Client: My target is the bacterial pilus assembly protein PilZ: MEKRGKKRVLKRLSVRFGTQKPDHTAFTHDLSSTGIFLKTTTVFSPNTRLQIELTLPDDKVIHVRGIVMWAKRIPPAFNRVIQKHGMGIHLLDIPDEYKRLIERLHL

My starting nanobody is: QVQLQESGGGLVQPGGSLRLSCAASGSIENIPYMGWYRQAPGKQREQVATIFRDGFIFYADSVKGRFTISRDNAKNTVYLQMNSLKPEDTAVYYCNAAKPPEYGSMETSWGQGTQVTVSS

Where does it sit?

Consultant: Its CDR3 loop lies against target R8, H29, D30, F37 and W70, while CDR1 and CDR2 cover target I67, M69, H90 and L92. Numbering is sequential along each chain, with no antibody scheme. Every structure and binding effect here is computed, not measured.

Client: Does G104S compromise binding relative to the starting design?

Consultant: Yes, severely, in the prediction. Binder G104 makes a backbone hydrogen bond to target W70, and the variant has no reliable pose. The loop may need glycine's flexibility.

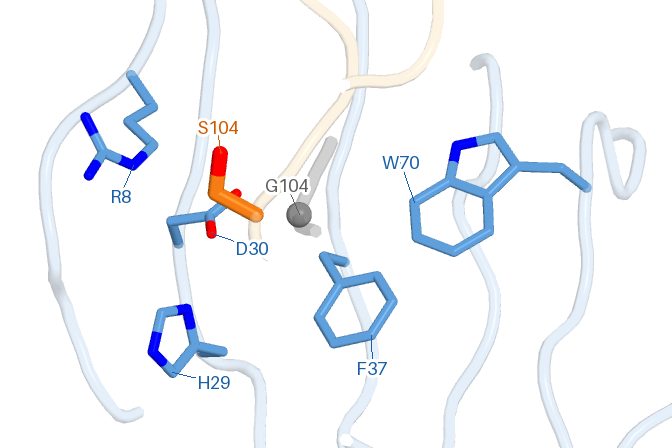
G104S near target R8, D30 and W70, with the old side chain gray, the new one orange and target residues blue. The close-ups each come from a single predicted structure, whose polar contacts are dashed; the text goes by what most predictions agree on, which may be fewer bonds.

Client: Which binds more strongly, Y103K or the starting design?

Consultant: The starting design, by a wide predicted margin. Binder Y103 rests against target H29, F37 and K84, with a backbone hydrogen bond to R8. Lysine gives no trustworthy complex, leaving the cause uncertain.

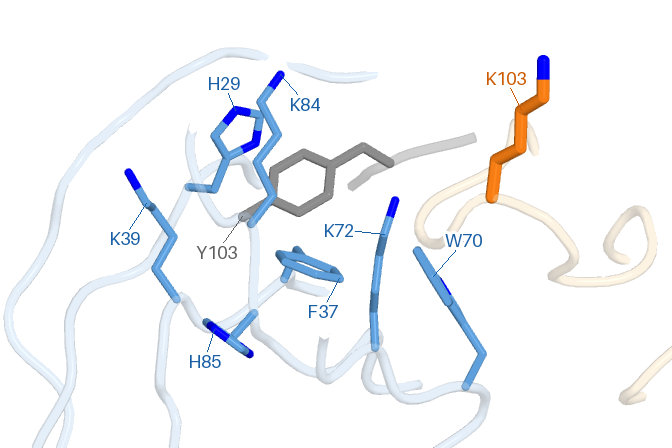
Y103K laid onto the earlier pose, near target H29, F37 and K84.

Client: Is T108K positive, negative or null for affinity?

Consultant: Strongly negative, the prediction says. Binder T108 in CDR3 only grazes target T34, yet the variant cannot be placed confidently. That faint contact doesn't explain the loss.

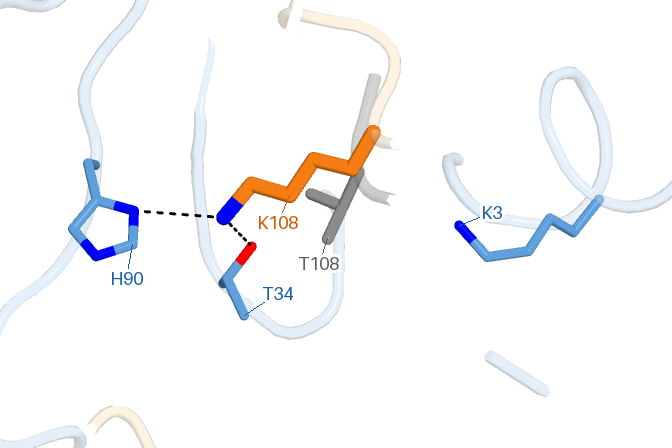
T108K near target K3, T34 and H90.

Client: How does P101L change affinity?

Consultant: It is expected to lower it sharply. Binder P101 lies against target R8 and W70, and leucine yields no dependable pose. Proline's rigid ring may help shape CDR3.

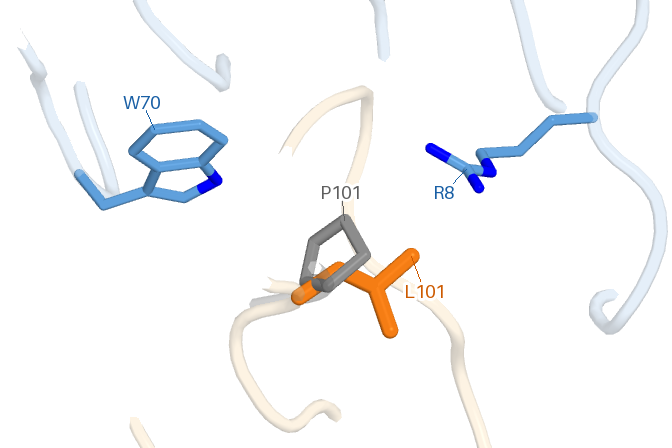
P101L beside target R8 and W70.

Client: Suppose I introduce F56Y. What happens?

Consultant: Predicted binding increases, making this the best design so far. Both rings sit against target R49 and I67, so the contacts don't explain the gain. An added hydroxyl may suit this partly polar spot under CDR2.

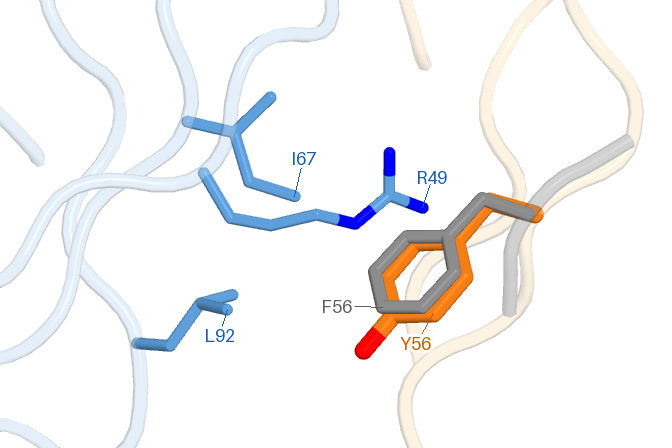
F56Y beside target R49, I67 and L92.

Client: With F56Y carried forward, would P101E weaken or strengthen the nanobody's hold on PilZ?

Consultant: Weaken it, as modelled. Glutamate loses proline's contact with target R8, despite being opposite in charge to that arginine, and only skims target W70. Binder P100 loses its W70 packing too, again suggesting that loop shape matters.

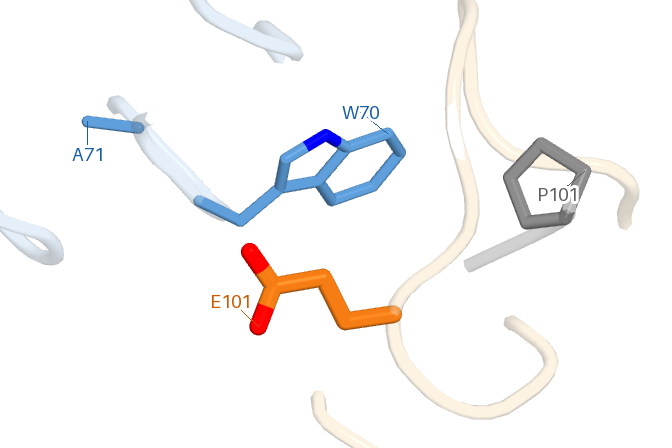
P101E near target W70 and A71, with the old binder laid onto the new pose.

Client: Does G104M+E107D compromise binding relative to the best design so far?

Consultant: Yes, the predicted loss is large, with no reliable pose. Beforehand, binder G104 hydrogen-bonds to target W70, and binder E107 forms a salt bridge with target R8. Methionine's bulk or aspartate's shorter reach could be responsible.

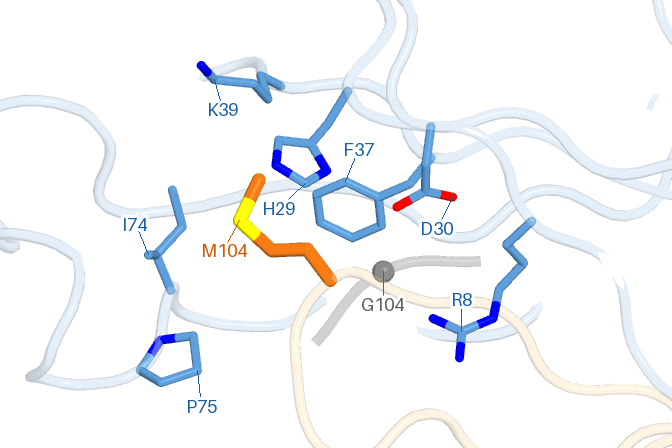
G104M near target R8, H29, D30 and F37.

Client: How does T108H rank against the best design so far?

Consultant: Its computed binding is far weaker. Threonine just brushes target K7 and T34, and histidine leaves no convincing complex. As with lysine, a larger side chain may fit poorly.

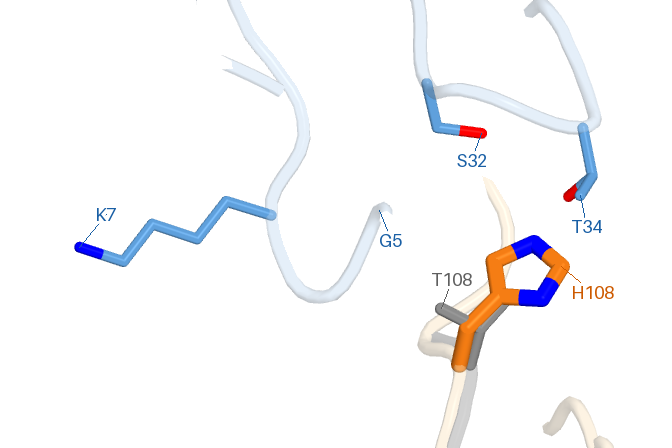
T108H near target K7, S32 and T34.

Client: How would you rate Y33W+F52A for affinity?

Consultant: Strongly negative, by prediction. Binder Y33 and F52 both contact target M69 and H90, with Y33 hydrogen-bonding to H90 and F52 also reaching target I67. The variant has no credible pose. Enlarging one ring, removing the other, or both may spoil the fit.

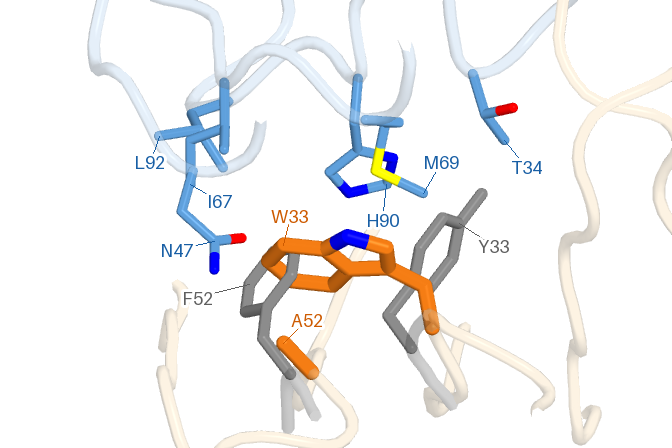
Y33W+F52A near target I67, M69 and H90.

Client: How does Y33S+T50I change affinity?

Consultant: It raises predicted affinity, so both mutations join F56Y. Serine gives up tyrosine's packing and hydrogen bond, only grazing target M69 and H90. Isoleucine keeps threonine's light touch on H90 and also brushes target L92.

Elsewhere, binder P32 gains contact with target M69. Binder Q47 trades its hydrogen bond to target H90 for one to the L91 backbone and meets target I94, while binder Y103 loses its bond to target R8. The interface may settle more favorably, but neither mutation can take sole credit.

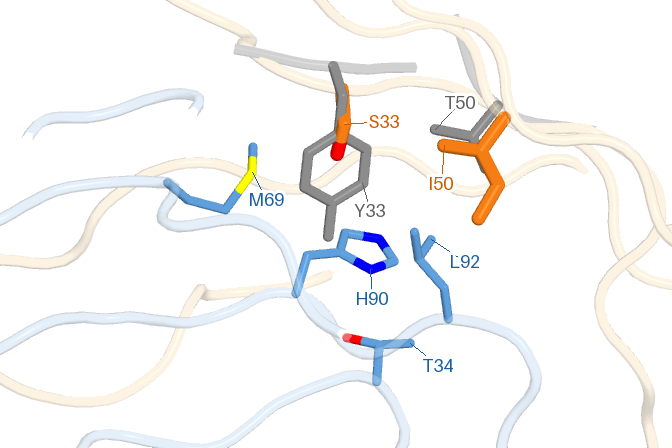
Y33S+T50I near target M69, H90 and L92.

Client: What happens if I add S105L?

Consultant: Modelled binding decreases. Binder S105 makes backbone hydrogen bonds to target R8 and D30, bonds to D30 through its hydroxyl, and contacts I36. Leucine merely rests against R8 and D30, and binder P101 and Y103 lose some packing. A greasy side chain seems a poor substitute in this polar network.

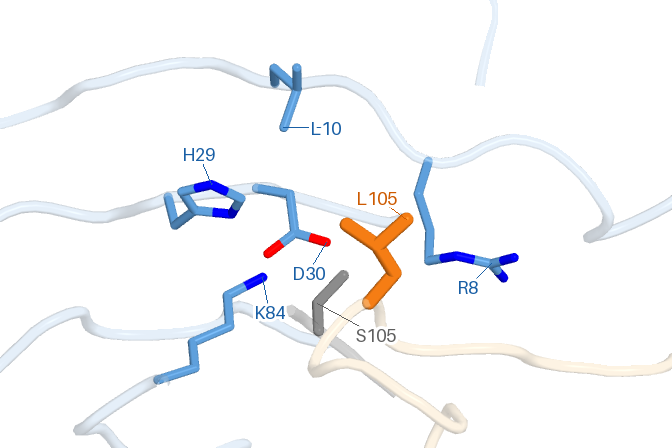
S105L near target R8, H29 and D30, with the old binder laid onto the new pose.

Client: Hypothetically, would E102D+S105G help or hurt binding?

Consultant: Hurt it, in the prediction. Of serine's contacts, glycine keeps only the backbone bond to target D30. Binder position 102 shifts from grazing target W70 to grazing K72. Target R8 gains a backbone bond from binder M106 but loses binder P101. The missing hydroxyl may matter, though its effect isn't isolated.

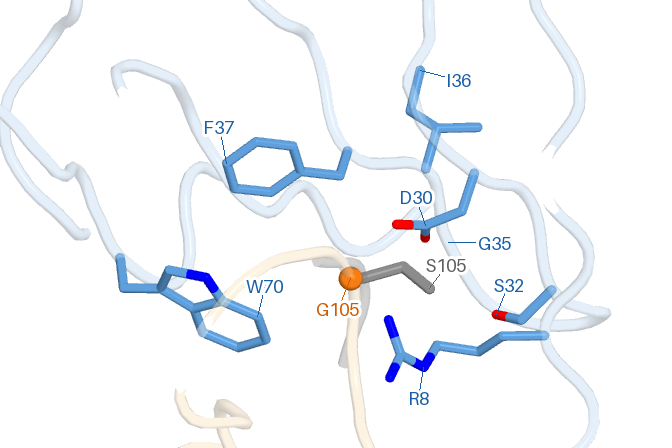
S105G near target R8, D30 and I36.

Client: Does D54N+G104E compromise binding?

Consultant: Yes, it is predicted to. Asparagine adds a hydrogen bond to the existing contact with target N47, and glutamate swaps glycine's bond to target W70 for a salt bridge with target R8. Although CDR3 gains other contacts, binder P101 loses its packing and S105 its backbone bond with R8, and binder Y103 leaves target H29. That rearrangement may outweigh the new bonds.

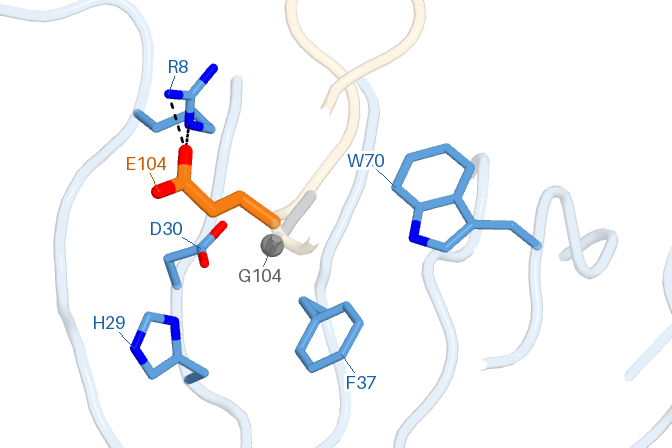
G104E near target R8, F37 and W70.

Client: Which binds more strongly, F58Y or the best design so far?

Consultant: Neither; their predicted binding is about equal, so F58 stays. Tyrosine retains the packing against target L92 and D93 and adds a hydrogen bond to D93, while binder Y103 regains its bond to target R8. New hydrogen bonds may only repay the cost of displacing water.

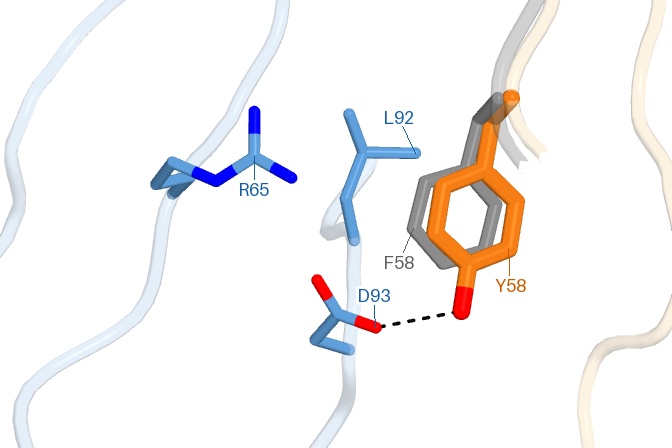
F58Y beside target R65, L92 and D93.

Client: Is D54G positive, negative or null?

Consultant: Positive for computed affinity, and it is carried forward. Aspartate sits against target N47, which glycine hardly reaches. However, binder Y56 now contacts target L92, and binder Y103 recovers its backbone bond to target R8. Glycine may let CDR2 settle better.

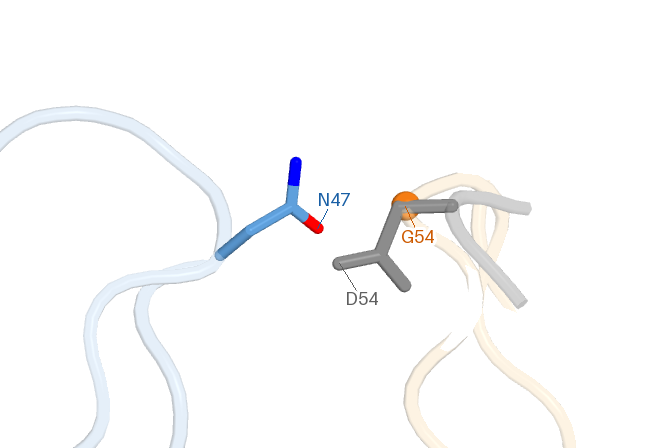
D54G beside target N47.

Client: How does Y103E change affinity?

Consultant: It is expected to lower it. Tyrosine's packing against target H29, F37 and K84 disappears, and its bond to target R8 fades to a light touch. Binder G104 also loses its bond to target W70, suggesting the ring helps seat the loop.

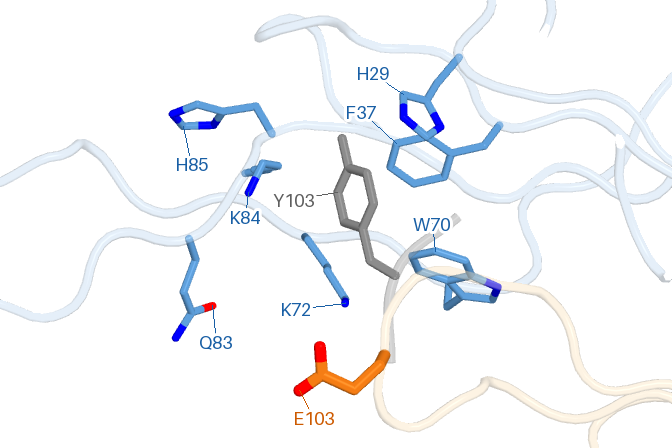
Y103E near target H29, F37, W70 and K84.

Client: And if I introduce Y103D+S105R?

Consultant: Predicted binding stays about the same, so the pair isn't kept. Aspartate only skims target H29 and K84, and arginine only skims target D30, replacing extensive packing and hydrogen bonding. Binder F52, Y56 and G104 also lose contacts, but binder S33 and Y37 gain hydrogen bonds to target H90, and binder I50 presses against it. Those gains may compensate, though the contacts don't fully explain the tie.

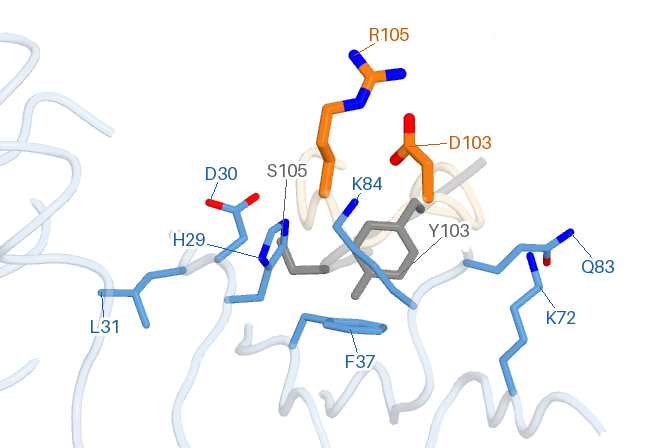
Y103D+S105R near target H29, D30, F37 and K84.

Client: Which design is best overall?

Consultant: Y33S+T50I+D54G+F56Y, with a confidently modelled interface and far better predicted binding than the start: QVQLQESGGGLVQPGGSLRLSCAASGSIENIPSMGWYRQAPGKQREQVAIIFRGGYIFYADSVKGRFTISRDNAKNTVYLQMNSLKPEDTAVYYCNAAKPPEYGSMETSWGQGTQVTVSS

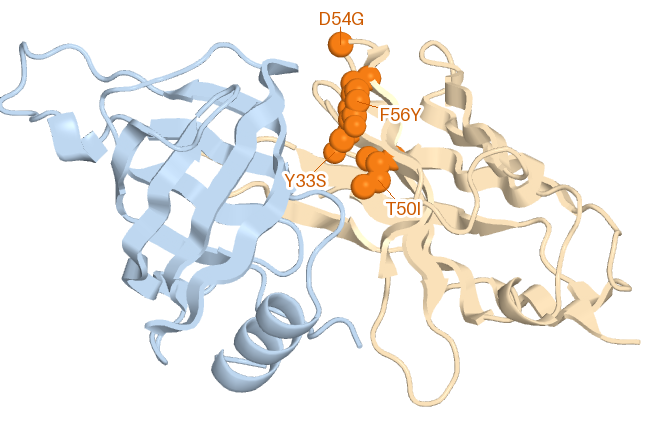
The final complex, with the target pale blue, the binder pale orange and side chains differing from the start as orange spheres.

Client: So what does this target want from a binder?

Consultant: The predictions favor keeping CDR3 intact: rigid P101 against target R8 and W70, flexible G104 bonding to W70, aromatic Y103 against target H29, F37 and K84, and small, polar S105 bonding to target R8 and D30.

Across target I67, M69, H90 and L92, they favor packing by binder P32 and the aromatic F52, Y56 and F58, with framework Q47 bonding to the target backbone. Glycine suits binder position 54, and small S33 works paired with hydrophobic I50.

They disfavor replacing binder P101 or G104, lysine or histidine at 108, a lone charged substitution at 103, S105L, E102D+S105G and Y33W+F52A. An extra hydrogen bond or salt bridge is no guarantee of improvement, so judge each mutation by what happens across the whole interface.